Side-chain preferences of an antibody Fv against glutaredoxin

A tyrosine set between two cysteines, just after a proline, was the most distinctive residue of the site examined on this eukaryotic glutaredoxin. The binder was an antibody Fv, with its heavy chain (HC) and light chain (LC) each numbered sequentially; residues without either label belong to the target. All structures and binding outcomes came from computation, and none was measured.

Target sequence: MALAKAKEIVASNPIVVFNKSYCPYCVAVKELLRKLGATYKVIELNTESDGSEIQASLKEWTGQHIVPNVFIGGKHIGGCDDN

Starting Fv: VH: QVQLVQSGAEVKKPGSSVKVSCKASGGSIRNSIIGWVRQAPGQGLEWVGSVLPIYGMTNYARKFQGRVTITADKSSNIAYMELTSLRFEDTAVYYCARTDEIEDENGKLIDGFAFGVWGQGTTVTVSS VL: QSALTQPPSASGSPGQSVTISCTGTYNDPGDERVFSWYQQHAGKVPKLMIFEDSKRPSGVPDRFSGSKSGNTASLTVSGLQAEDEADYYCSSVTANKDGWVFGGGTKLTVL

That tyrosine, Y25, initially lay against CDR-H2, while CDR-H3 and the light chain met the neighbouring Y22 and P24. Each design was made from, and compared with, the best one so far, termed the baseline.

The predicted effect of HC R30Y/Y55F with LC V34I was unfavorable for binding. In the baseline, HC R30 formed a salt bridge with D82, HC Y55 hydrogen-bonded to the V70 and I77 backbones, and LC V34 rested on Y22. The swaps removed a charge and a hydroxyl and enlarged the light-chain residue. No reliable complex emerged, and their effects could not be separated.

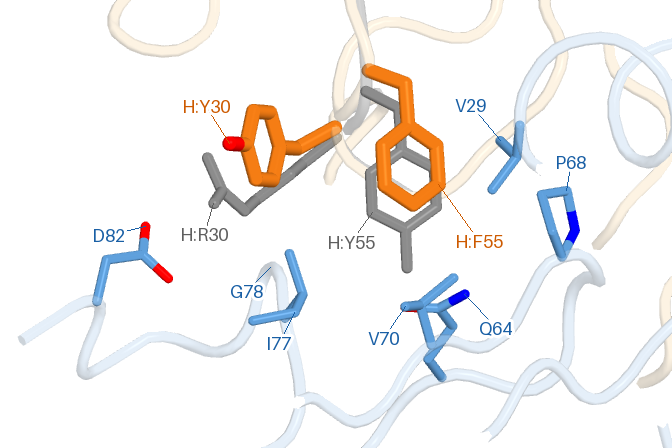
HC Y55F and R30Y near V70, I77 and D82, with old side chains in gray, new ones in orange and target residues in blue. Throughout, dashed lines are the polar contacts of just the one model drawn; the text counts only contacts that most of the models share.

Once HC T58Y/N59Y was made, the binder was expected to grip the target about as tightly as the baseline. In CDR-H2, HC position 58 only grazed Y25 in either form. HC Y59 kept the asparagine's contact with Y25, and added packing and a backbone hydrogen bond at P24. The contacts did not explain why this brought no gain, and the baseline stood.

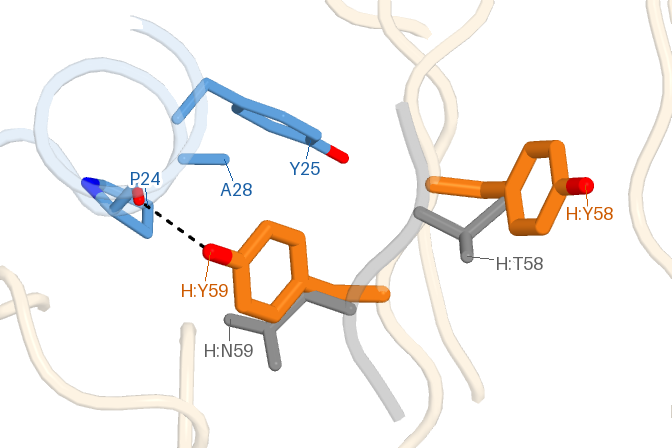
HC N59Y and T58Y beside P24, Y25 and A28.

HC N31Y/L52V seemed, in the prediction, to hurt binding. HC N31 in CDR-H1 had touched Q64 and hydrogen-bonded to D82, while HC L52 in CDR-H2 lay against Y25 and P68. The variant could not be placed with confidence. A bulky ring may have crowded the first position, or the shorter valine may have left a gap at the second.

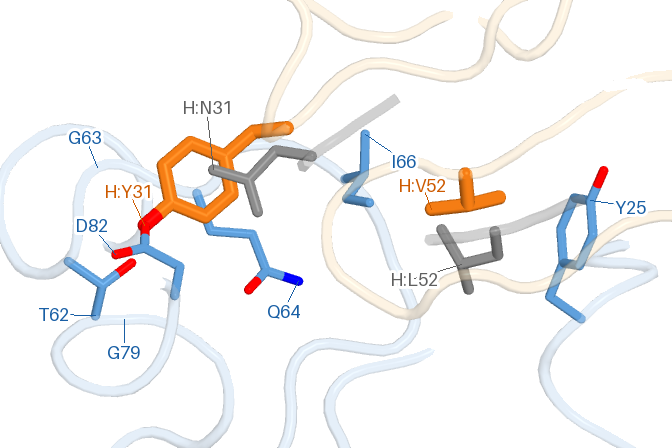
HC N31Y and L52V near Y25, Q64, I66 and D82.

The model suggested that HC F113Y enhanced recognition of the target. This CDR-H3 ring still packed against Y22, C23, P24 and V67, and its new hydroxyl allowed a hydrogen bond to the V67 backbone. Elsewhere, HC L52 reached I66, and HC E101 gained a salt bridge with K59 and contact with H65. Satisfying a backbone polar group without sacrificing packing probably explained the gain. This design became the baseline.

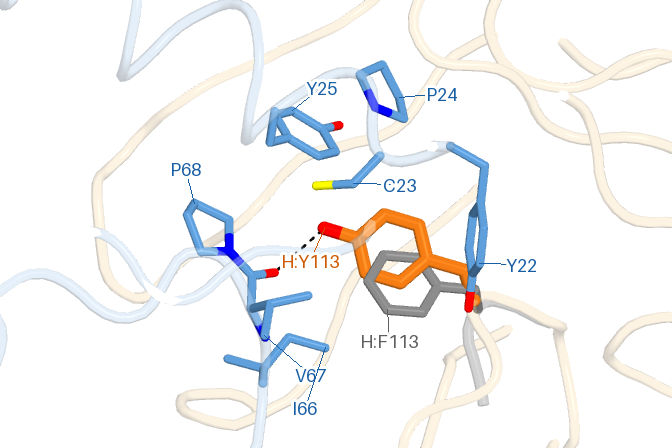
HC F113Y among Y22, C23, P24 and V67.

LC A95Y was predicted to weaken binding greatly. The CDR-L3 alanine had sat against Y22, close enough for their backbones to hydrogen-bond. Tyrosine gave no dependable pose, perhaps because a broad, rigid ring could not fit at such close range.

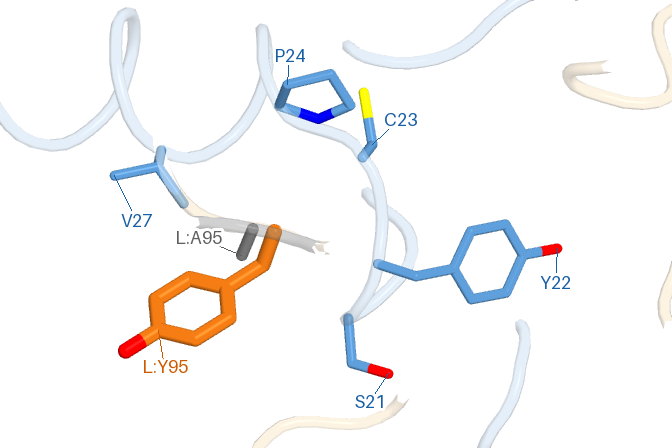
LC A95Y beside Y22, C23 and P24.

With HC M57L, the modelled complex stayed about as stable as before. The CDR-H2 methionine had stretched across Y25, A28 and V29, whereas the shorter, branched leucine reached only Y25. The outer helix contacts thus appeared to contribute little. The baseline kept methionine.

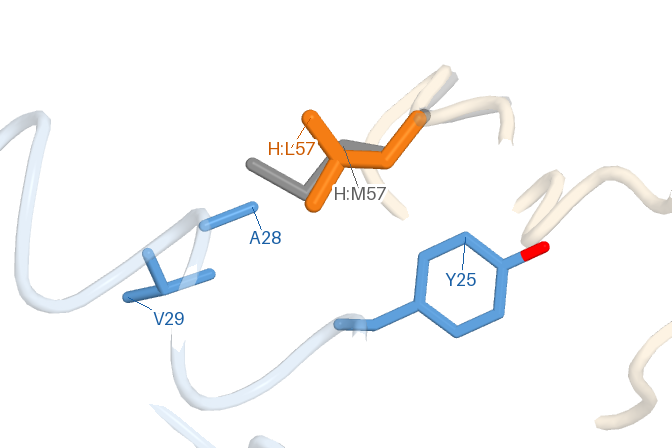
HC M57L beside Y25, A28 and V29.

For HC N31D/Y55M, the computed effect on binding was unfavorable. In the current baseline, HC N31 hydrogen-bonded to the backbones of G63, H65 and I66; aspartate, which lacks the amide donor, merely packed against Q64 and I66. HC M55 only brushed P68, V70 and nearby residues, losing the tyrosine's hydrogen bonds to Q64, V70 and I77. Either loss could have been responsible.

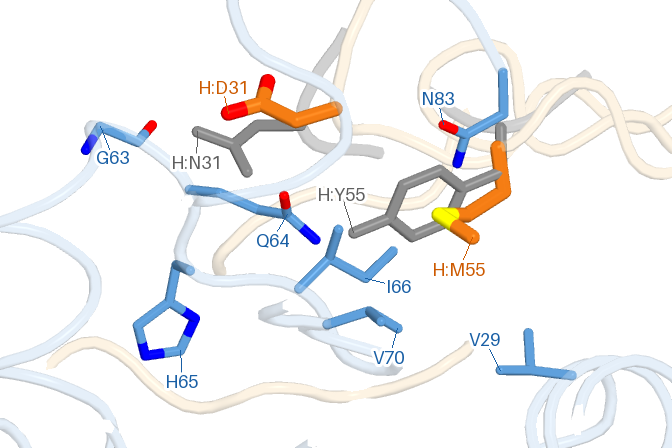
HC Y55M and N31D near G63, Q64, H65, I66 and V70.

With HC I110H/D111S in place, the binder was predicted to hold the target more tightly than the baseline. HC position 110 in CDR-H3 had no lasting target contact before or after. HC S111 kept the aspartate's main-chain hydrogen bond to K20, added one to Q55, and engaged both the backbone and side chain of H65, although LC E52 lost its bond to Y22. A small, neutral hydroxyl plausibly suited this polar patch, but the serine was not tested alone. Both swaps were carried forward.

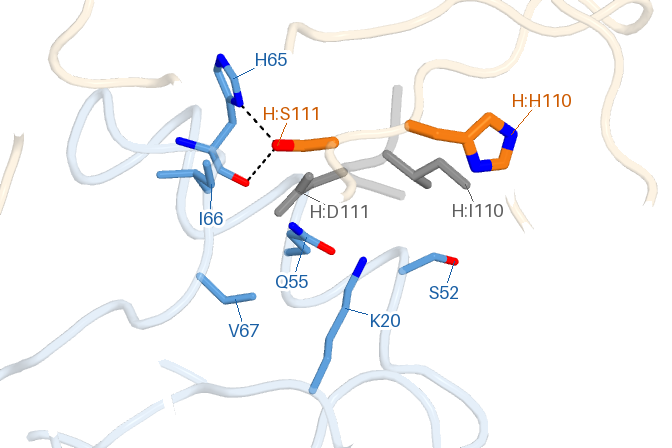
HC D111S and I110H near K20, Q55 and H65.

HC Y113W appeared to hurt predicted binding badly. The tyrosine had nestled along Y22 through Y25 while bonding to the V67 backbone, and tryptophan yielded no credible complex. Since phenylalanine had also fitted here, the larger indole probably exceeded the available space.

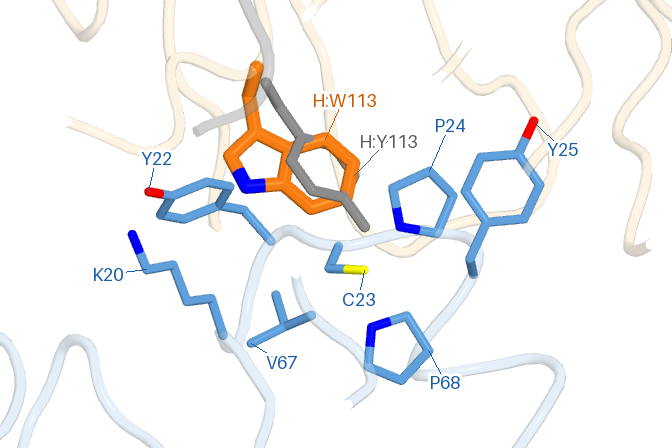
HC Y113W among Y22, C23, P24, Y25 and V67.

According to the model, HC S50G with LC E32D/A95P improved recognition of the target. HC G50 in CDR-H2 lost the serine's side-chain hydrogen bond to Y25 but kept the main-chain one. LC D32 in CDR-L1 preserved a hydrogen bond to S21 and now packed against it. LC P95 stayed on Y22 but lost the backbone bond, consistent with proline's lack of an amide hydrogen. Contacts also appeared between HC R30 and D82, HC Y113 and I66, and LC W100 and P24. The compact residues may have allowed a closer fit, though none could be credited individually. All entered the baseline.

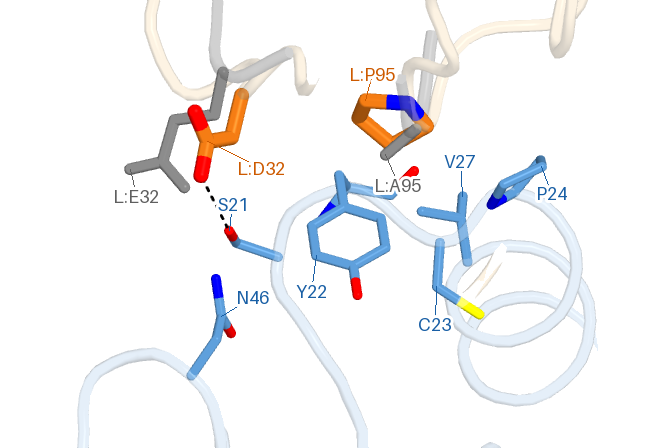
LC A95P and E32D near S21, Y22 and P24.

HC L52N with LC G99R sharply weakened computed binding. Leucine had spanned the largely nonpolar surface of Y25, I66 and P68, while asparagine touched only Y25. LC position 99 in CDR-L3 scarcely met P24 in either form. Other contacts shifted, including loss of the salt bridge from HC R30 to D82. Poorer hydrophobic packing was the likelier cause, but an effect of the arginine could not be excluded.

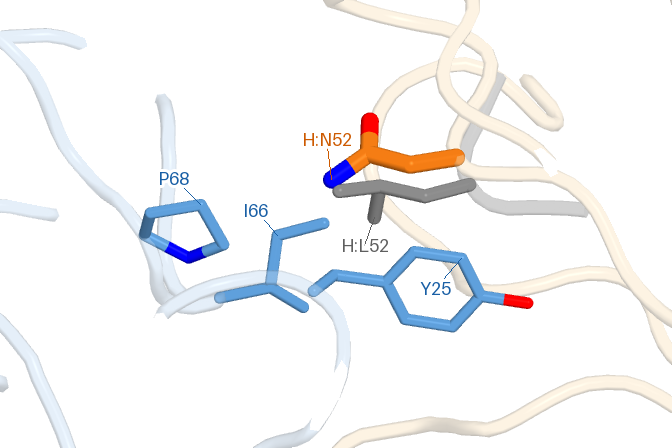
HC L52N beside Y25, I66 and P68.

Owing to HC N31K/Y55H, the predicted complex weakened markedly. HC K31 still bonded to the G63 backbone but no longer engaged H65. HC H55 made a hydrogen bond to the P68 backbone in place of the tyrosine's packing on P68, V70, I77 and G78 and its bonds to Q64, V70 and I77. The smaller ring seemed unable to span that surface, although the lysine may have shared the cost.

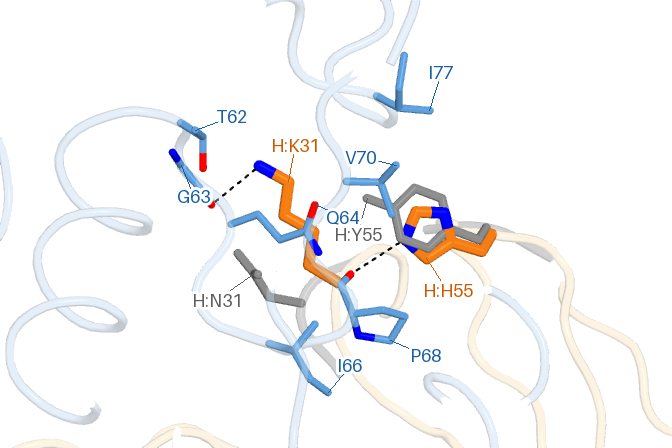
HC Y55H and N31K near G63, Q64, P68, V70 and I77.

The modelled effect of HC G50R on binding was strongly unfavorable. Glycine had hydrogen-bonded to Y25 through its main chain, and arginine gave no reliable pose. Both serine and glycine had been accommodated, suggesting that this close approach left little room for a long, charged side chain.

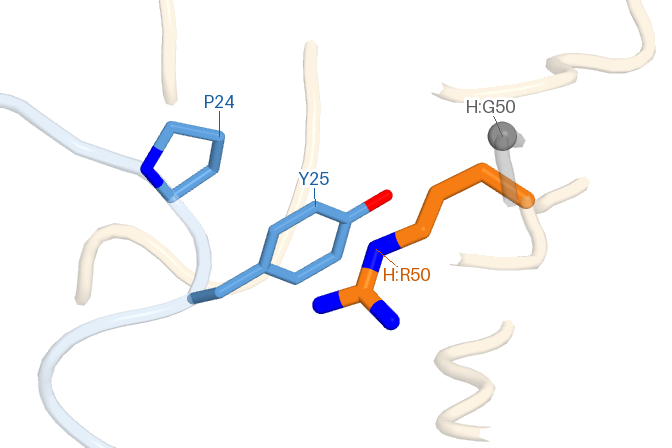
HC G50R beside P24 and Y25.

After HC Y55D, the binder was expected to grip far more loosely than the baseline. Aspartate kept no stable target contact, forfeiting the tyrosine's packing and hydrogen bonds around P68, V70 and I77. The disturbance spread, as HC R30 lost D82 and HC S111 lost its bonds to Q55 and the H65 backbone. This lone swap implicated the position directly: a short carboxylate presumably could neither cover the nonpolar surface nor donate a hydrogen bond.

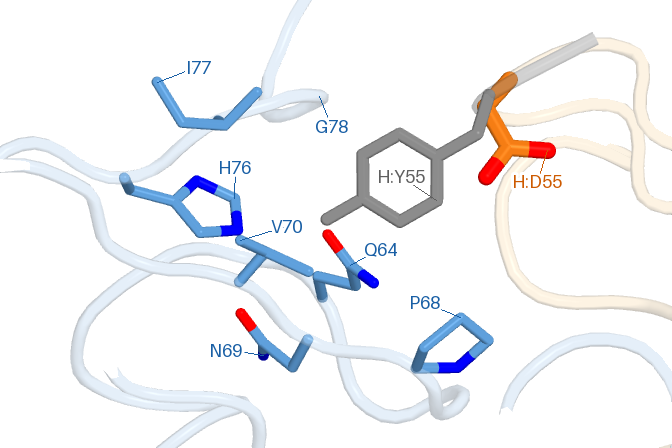
HC Y55D near Q64, P68, V70, I77 and G78.

HC N31Q/Y113M seemed to impair binding in the model. HC Q31 preserved the backbone bonds to G63 and H65 and added contacts with H65 and I66. HC M113 packed only against Y22 and C23, giving up P24, Y25, I66 and the V67 hydrogen bond, while HC S111 lost Q55. The contacts pointed to the missing aromatic ring, though neither swap was isolated.

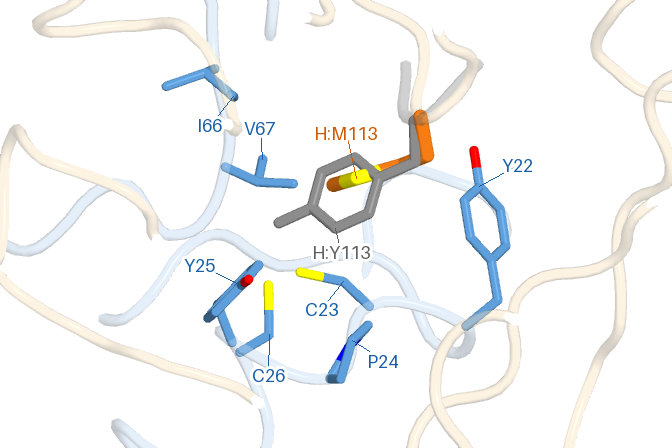
HC Y113M among Y22, C23, P24, Y25 and V67.

The model indicated that HC L52V/Y55E/E101Y severely hindered recognition. The swaps shortened the leucine lying on Y25, I66 and P68, put a charge beside V70 and I77, and removed the CDR-H3 carboxylate paired with K59. No trustworthy pose remained, so the loss could not be apportioned.

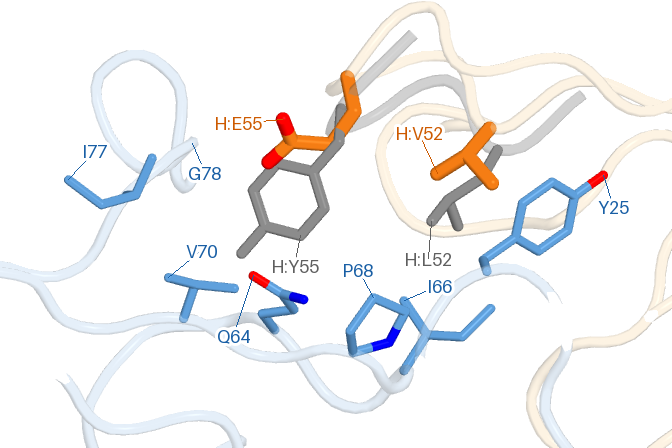
HC Y55E and L52V, laid onto the earlier design's pose, near Y25, I66, P68, V70 and I77.

LC P95M left predicted binding essentially as it was. Methionine kept the contact with Y22 and extended to C26, while HC Y113 exchanged Y25 and I66 for K20. The position therefore tolerated a longer, flexible side chain, suggesting that shape had been the difficulty with tyrosine. Proline was retained.

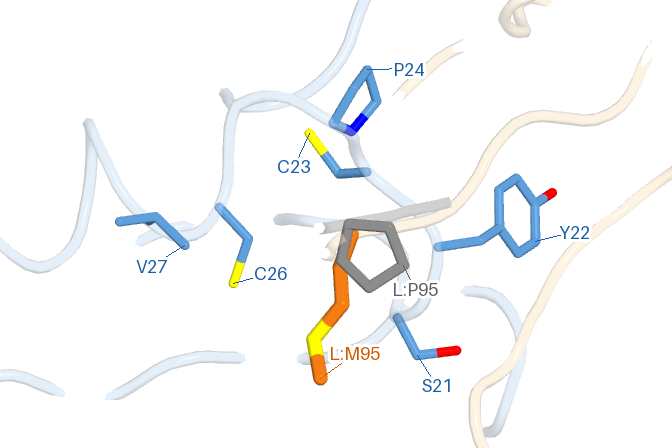
LC P95M beside Y22, P24 and C26.

The best design overall combined HC S50G/I110H/D111S/F113Y with LC E32D/A95P. It was predicted to bind far better than the starting Fv, with a confidently modelled interface.

Final Fv: VH: QVQLVQSGAEVKKPGSSVKVSCKASGGSIRNSIIGWVRQAPGQGLEWVGGVLPIYGMTNYARKFQGRVTITADKSSNIAYMELTSLRFEDTAVYYCARTDEIEDENGKLHSGYAFGVWGQGTTVTVSS VL: QSALTQPPSASGSPGQSVTISCTGTYNDPGDDRVFSWYQQHAGKVPKLMIFEDSKRPSGVPDRFSGSKSGNTASLTVSGLQAEDEADYYCSSVTPNKDGWVFGGGTKLTVL

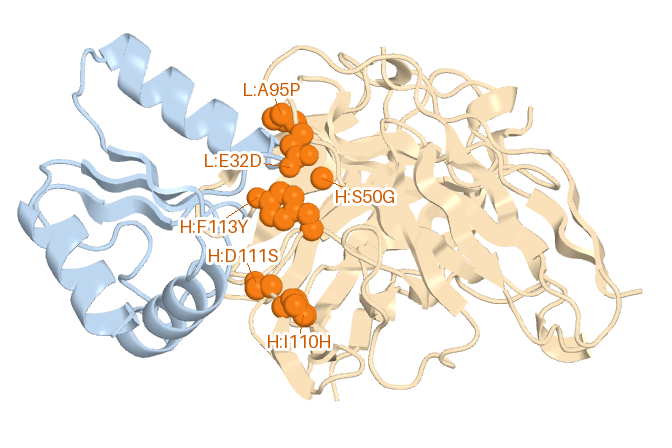
The whole final complex, with the target in pale blue, the binder in pale orange and side chains differing from the start as orange spheres.

Taken together, the predictions favored tyrosines at HC 55 and HC 113, each pairing ring packing with hydrogen bonding to the target backbone, the former at V70 and I77 and the latter at V67. Around Y25, they favored a very small residue at HC 50 and leucine at HC 52, while HC 57 and HC 59 were more permissive. The G63 to H65 loop was best served by asparagine at HC 31 and serine at HC 111, with HC R30 and HC E101 pairing with D82 and K59, although these preferences rested on combined swaps. Near S21 and Y22, the favored design carried aspartate at LC 32 and proline at LC 95, where methionine did about as well. The clearest choices to avoid were tryptophan at HC 113, arginine at HC 50, aspartate at HC 55 and tyrosine at LC 95.